Q: What surface of the target does this nanobody cover?

A: It covers a patch of strands, helices and loops on an archaeal protein containing a putative pyridoxamine 5'-phosphate oxidase domain, where aromatic side chains lie among charged and polar ones. All structures and changes in binding here are computed, not measured.

Q: These are the sequences, each numbered sequentially, with no antibody numbering scheme.

Target: MATSEIILEEAPYLNLTTKGRRTGLSRTVELWFAFEDGKLFFLAHENSNWWKDLGKTPRVEIEVGEILFEGTGNLIQEQLEHVFNLFRRKYGDDQVSRWYGGHRSNRRVVAVELGKVLGKRPSEKMRPIELAA

Starting nanobody: QVQLQESGGGSVQAGGSLKLSCAASGRTSGIYFMGWFRQAPGQDREFVATIERDGGAYYADSVKGRFTISRDNAKNTGYLQMNSLKPEDTAVYYCAASENLDPGGPNFFQYWGQGTQVTVSS

Each variant is compared with its parent, the best design so far. What comes of L to F at position 101 with P to L at position 103, in CDR3?

A: Predicted affinity decreases sharply. The binder's P103 nestles against target W32, W99 and Y100 and shares a backbone hydrogen bond with W32. Leucine loses that bond and the W99 and Y100 contacts, and the pose shifts. F101 keeps the old leucine's contacts, so losing proline is the likelier cause.

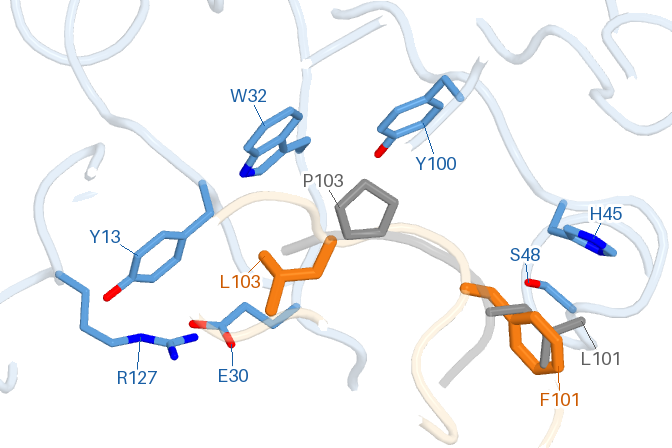
P to L at position 103 and L to F at position 101, with old side chains gray, new ones orange, and target residues, including W32, H45 and Y100, blue. Here and below, any dashes link polar atoms that lie close in one sampled model; the description keeps to bonds found in a majority of the models.

Q: And Y to N at position 58, in CDR2, with L to P at position 101?

A: Predicted affinity is essentially unchanged, and the parent stays. N58 hydrogen-bonds to the backbone of target R98 instead of D94 and loses contact with S97. P101 still touches target H45 and adds a backbone hydrogen bond to R107. Gains and losses may cancel.

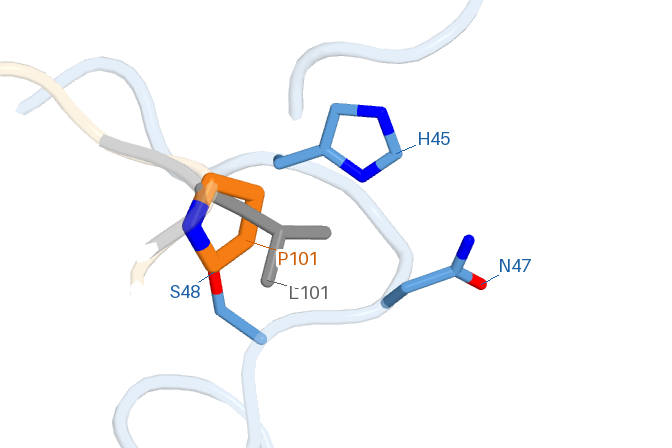
L to P at position 101, beside target H45, N47 and S48.

Q: What about F to L at position 33, in CDR1, with G to D at position 104?

A: Predicted affinity is much lower. L33 still meets target W99, but D104 puts a negative charge beside target E30. The binder shifts, and positions 103 and 104 both lose their hydrogen bonds to target W32. Repulsion plausibly unseats the loop.

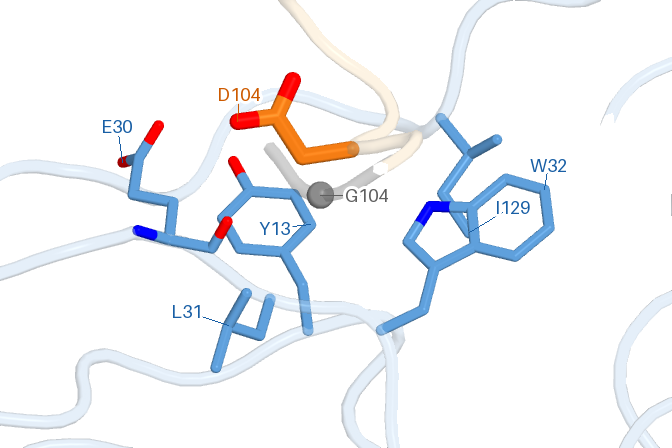
G to D at position 104, near target E30 and W32.

Q: How does F to Y at position 33 fare with Y to W at position 58?

A: Predicted affinity increases, and this variant becomes the parent. Y33 keeps an aromatic ring against target W99. W58 gives up the hydrogen bond to target D94 but spreads its larger ring across R98, W99 and L131. Broader packing may help, though neither replacement can be credited alone.

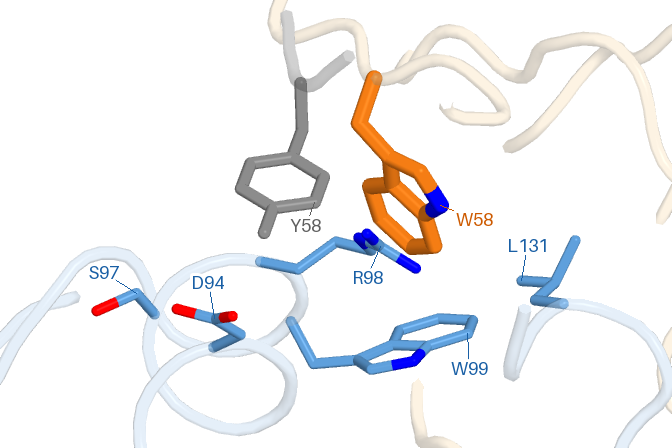
Y to W at position 58, with target D94, R98, W99 and L131.

Q: From there, what about W to D at position 58 with L to P at position 101?

A: This pair has lower predicted affinity. D58 forms a salt bridge with target R98 but loses W99 and L131 as the pose moves. P101 keeps target H45 and was tolerated in the earlier pair, which suggests that the salt bridge cannot make up for the missing ring.

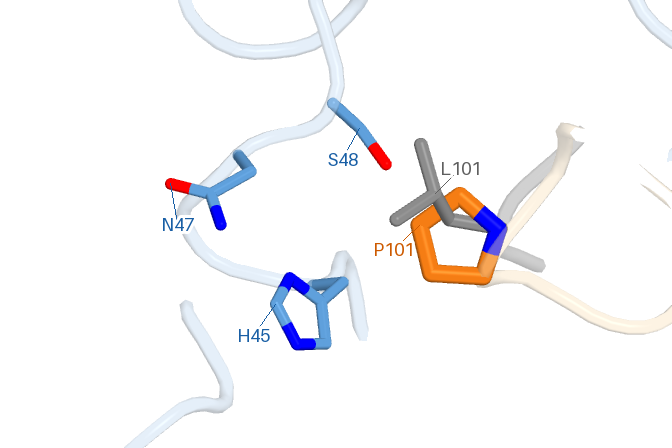
L to P at position 101, with target H45, N47 and S48.

Q: Y to A at position 33, together with L to Q at position 101?

A: Predicted affinity decreases greatly. Alanine is too short to reach target W99, and the binder's G104 loses its bond to target W32. Q101 adds hydrogen bonds to target H45 and the N47 backbone, apparently too little to offset those losses.

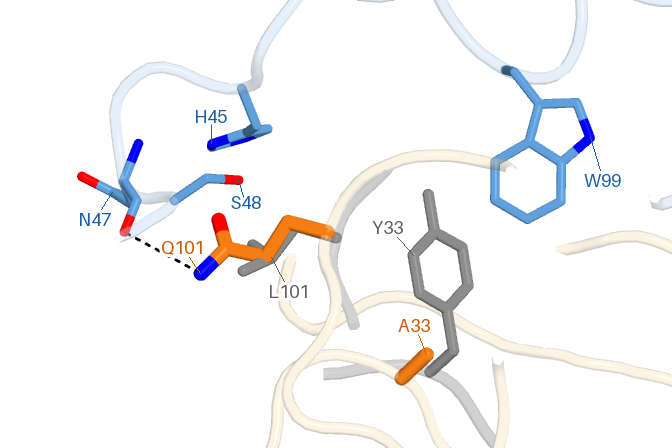
L to Q at position 101 and Y to A at position 33, with target H45, N47 and W99.

Q: What does F to L at position 108, in CDR3, do alone?

A: It leaves predicted affinity far lower. F108 rests against target W99 and I129, whereas leucine meets W99 and W32. The pose shifts and the binder's G104 loses its bond to target W32, so the ring may help brace the loop.

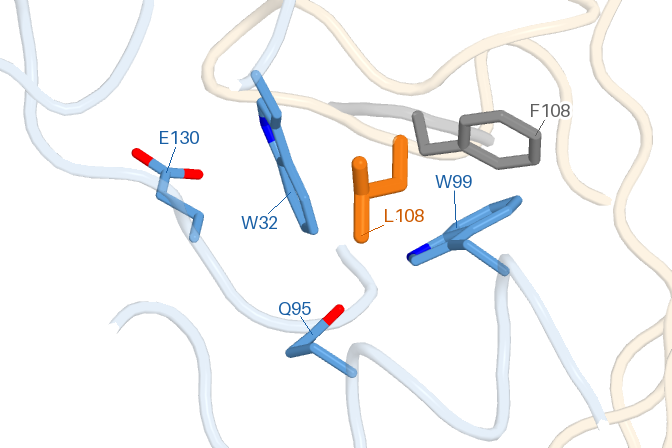
F to L at position 108 near target W32 and W99, with the old binder laid onto the new pose.

Q: And D to N at position 102?

A: There is a large decrease in predicted affinity. D102 forms a salt bridge with target R107 and hydrogen bonds to S48, W50 and the H45 backbone. The variant cannot be placed reliably, so its contacts are unknown. Asparagine is similar in size but neutral, which suggests this polar pocket needs the charge.

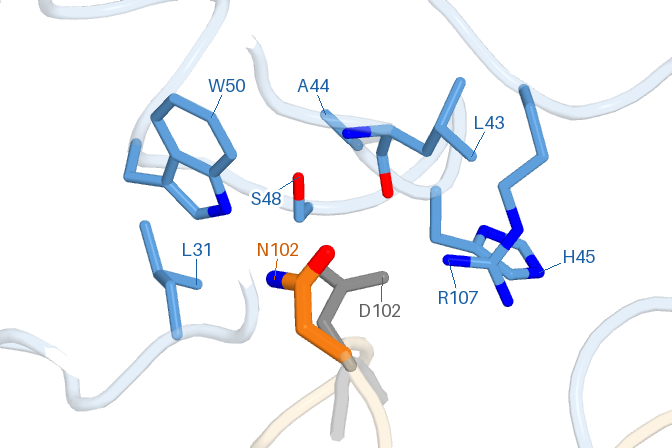
D to N at position 102, among target H45, S48, W50 and R107.

Q: What follows from G to N at position 105 with N to Q at position 107?

A: Predicted affinity is much lower. The binder's N107 holds target E30 through both side chain and backbone, and G105 adds a backbone bond. Afterward, Q107 has no lasting contact and N105 only grazes target E30 and R127. The binder also shifts, parting its Y33 from target W99, so the damage seems to spread beyond CDR3.

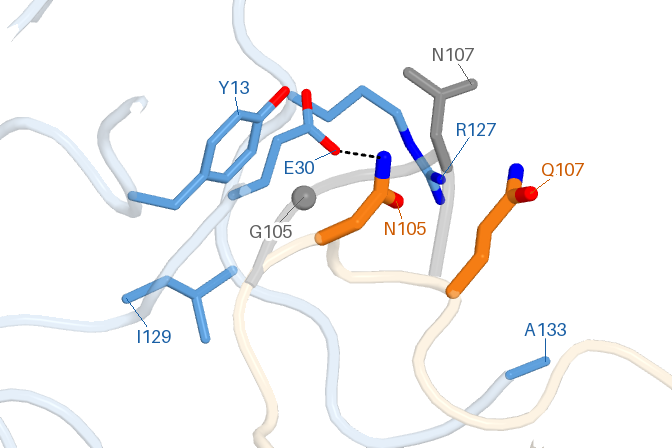
G to N at position 105 and N to Q at position 107, near target E30 and R127.

Q: In CDR1, what about Y to F at position 32 with Y to P at position 33?

A: Predicted affinity decreases. Neither new residue keeps a stable hold on the target. In this parent Y32 only brushes target H45, so losing the Y33 ring against target W99 probably matters more.

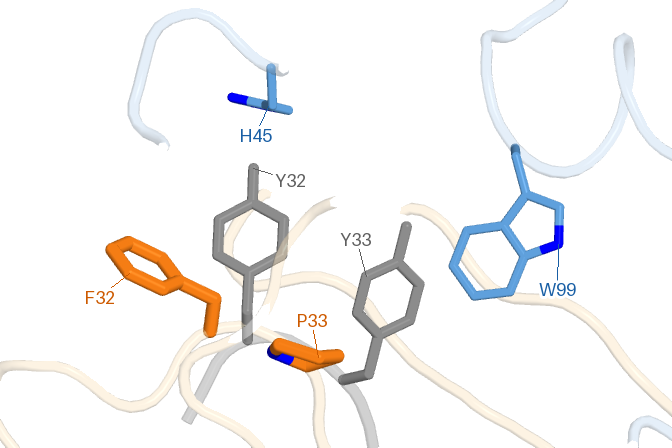
Y to P at position 33 and Y to F at position 32, with target H45 and W99.

Q: How about F to Y at position 108?

A: Predicted affinity is far lower. Tyrosine keeps target W99 but loses I129, as leucine did. The added hydroxyl may fit poorly in a nonpolar spot, although the contacts hardly explain so large an effect.

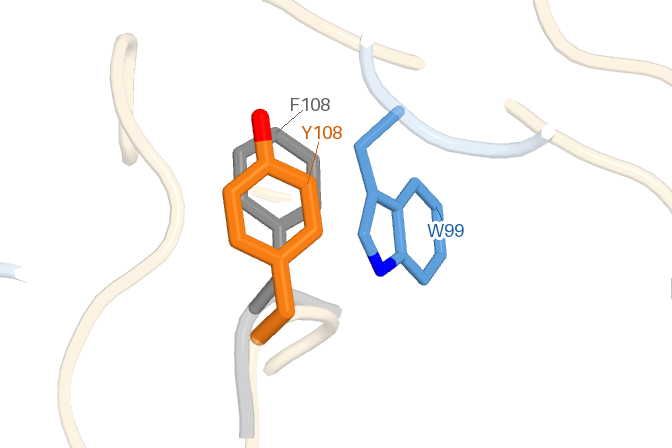
F to Y at position 108 beside target W99, with the old binder laid onto the new pose.

Q: And its neighbor, F to L at position 109?

A: Predicted affinity is higher, making this the new parent. F109 lies against target L131, while leucine meets W99. The binder resettles: its Y33 gains a hydrogen bond to the target's W99 backbone, its Y32 leans on target H45, and framework F47 moves from target L131 to R98. The smaller side chain may allow a better overall fit.

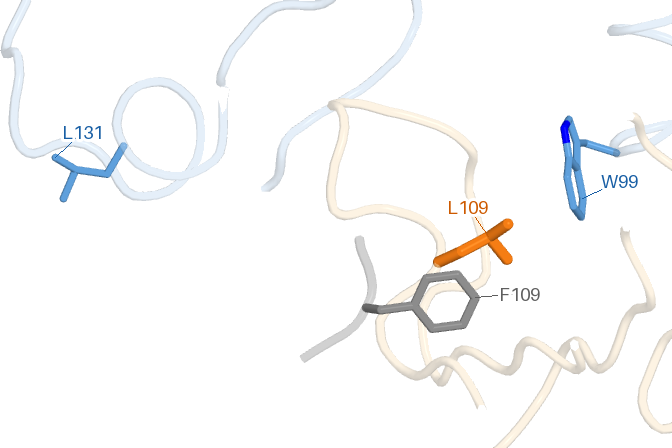
F to L at position 109, with target W99 and L131.

Q: What happens with Y to H at position 32 and G to N at position 105?

A: Predicted affinity decreases steeply. H32 still touches target H45 but lacks the hydrogen bond tyrosine now makes there. N105 bonds to target E30, which glycine only skims, and CDR2 gains bonds to target H103. These contacts leave the drop largely unexplained. Both variants with N105 fare badly, so glycine's flexibility may matter, but neither isolates it.

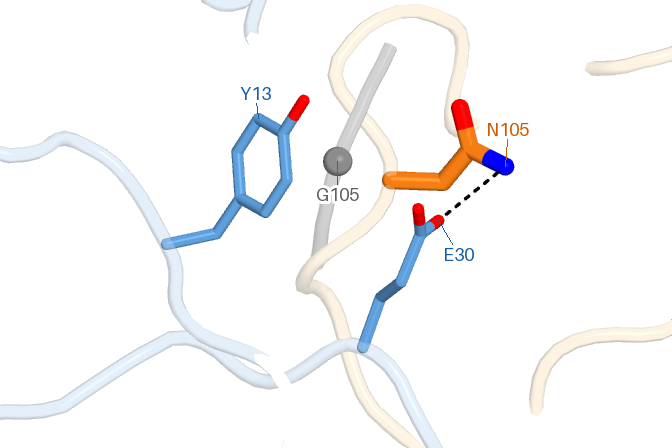
G to N at position 105, beside target Y13 and E30.

Q: Y to N at position 33, with P to L at position 103?

A: This variant's predicted affinity is much lower. N33 loses the tyrosine's packing against target W99 and its hydrogen bonds to R107 and the W99 backbone. L103 keeps target W99 but lets go of W32 and Y100, and the pose changes. Either loss could be costly.

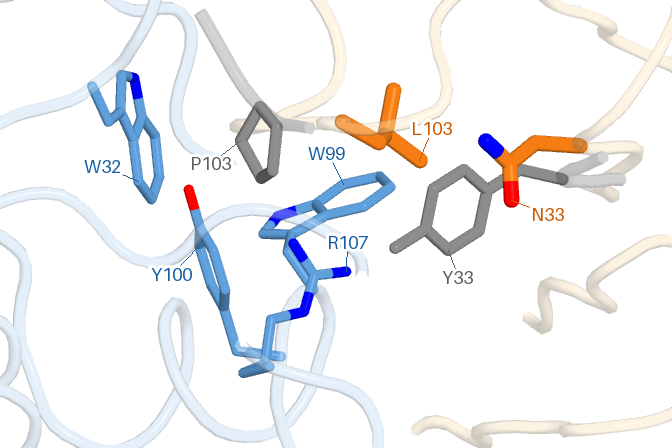
P to L at position 103 and Y to N at position 33, with target W32, W99, Y100 and R107.

Q: In CDR2, what about E to D at position 52 with W to Y at position 58?

A: Predicted affinity increases, and both replacements carry forward. In this parent W58 touches only target S97 and R98. Tyrosine keeps both and adds packing and a hydrogen bond with D94. Position 52 makes only glancing contact with either acid, so tyrosine may explain the gain, though the pair is not separated.

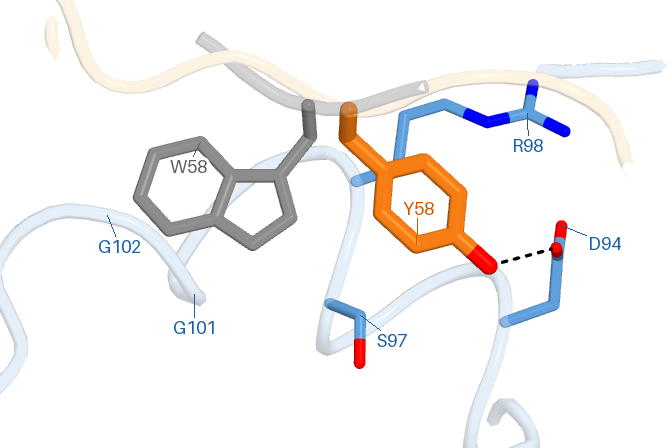
W to Y at position 58, beside target D94, S97 and R98.

Q: What does G to S at position 56 do?

A: Predicted affinity stays about level, and the parent is kept. Glycine only brushes target H103, and serine makes no consistent contact, as suits a position at the rim. Framework F37 loses contact with target A133 at little apparent cost.

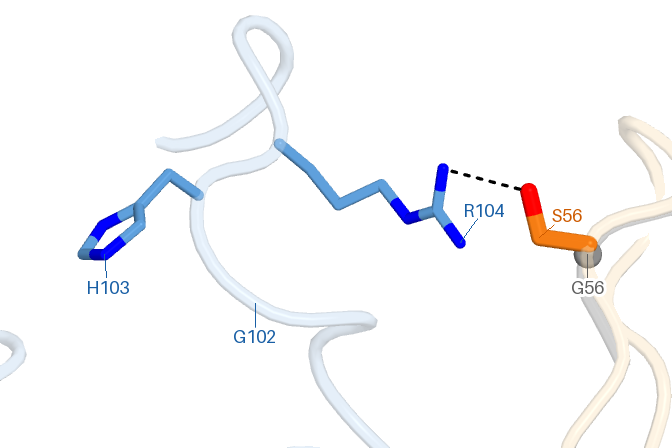
G to S at position 56, near target G102, H103 and R104.

Q: And G to M at position 104?

A: Predicted affinity is lower. Methionine keeps the backbone bond to target W32 and touches E30, while the binder's G105 gains a bond to that glutamate. The contacts do not explain the decrease. Since the variant with aspartate here also fared poorly, this turn may prefer no side chain.

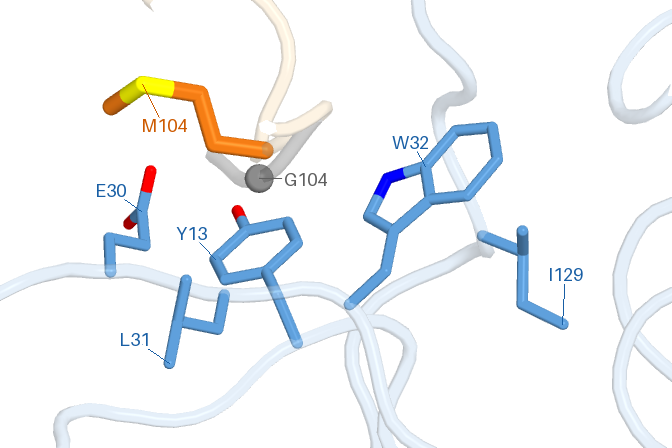
G to M at position 104, near target Y13, E30 and W32.

Q: Which design comes out best overall?

A: It carries F to Y at position 33, E to D at position 52 and F to L at position 109, with position 58 back at tyrosine. Its predicted affinity is much higher than the starting nanobody's, and its interface is modelled with confidence.

Final nanobody: QVQLQESGGGSVQAGGSLKLSCAASGRTSGIYYMGWFRQAPGQDREFVATIDRDGGAYYADSVKGRFTISRDNAKNTGYLQMNSLKPEDTAVYYCAASENLDPGGPNFLQYWGQGTQVTVSS

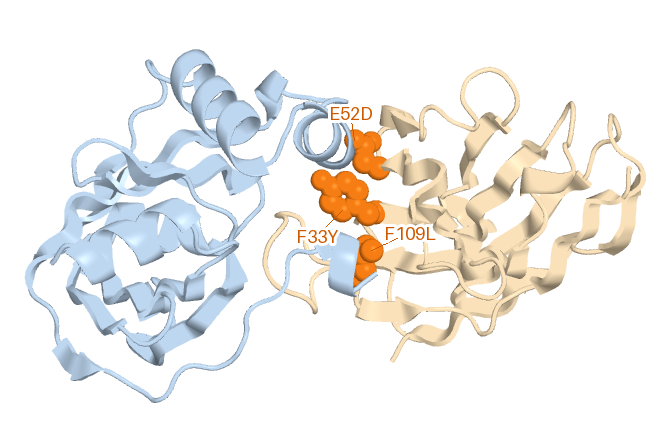
The final complex, with the target pale blue, the binder pale orange and side chains that differ from the start as orange spheres.

Q: What does this target want from a binder?

A: The predictions favor a CDR3 anchored by aspartate at 102, facing target R107, S48 and W50, and by proline at 103, among target W32, W99 and Y100. Around target W99 they favor the binder's tyrosine at 33, phenylalanine at 108 and leucine at 109. Tyrosine at 32 suits target H45, and an aromatic at 58, tyrosine in the final pose, suits the helix bearing target D94 and R98.

Binder positions 56 and 101 seem more tolerant. The predictions argue against neutralizing 102, putting leucine or tyrosine at 108, removing the ring at 33, or replacing glycine at 104 or 105, especially with an acid near target E30. The evidence is firmest for 102, 104, 108 and 109, each of which is changed alone in a variant.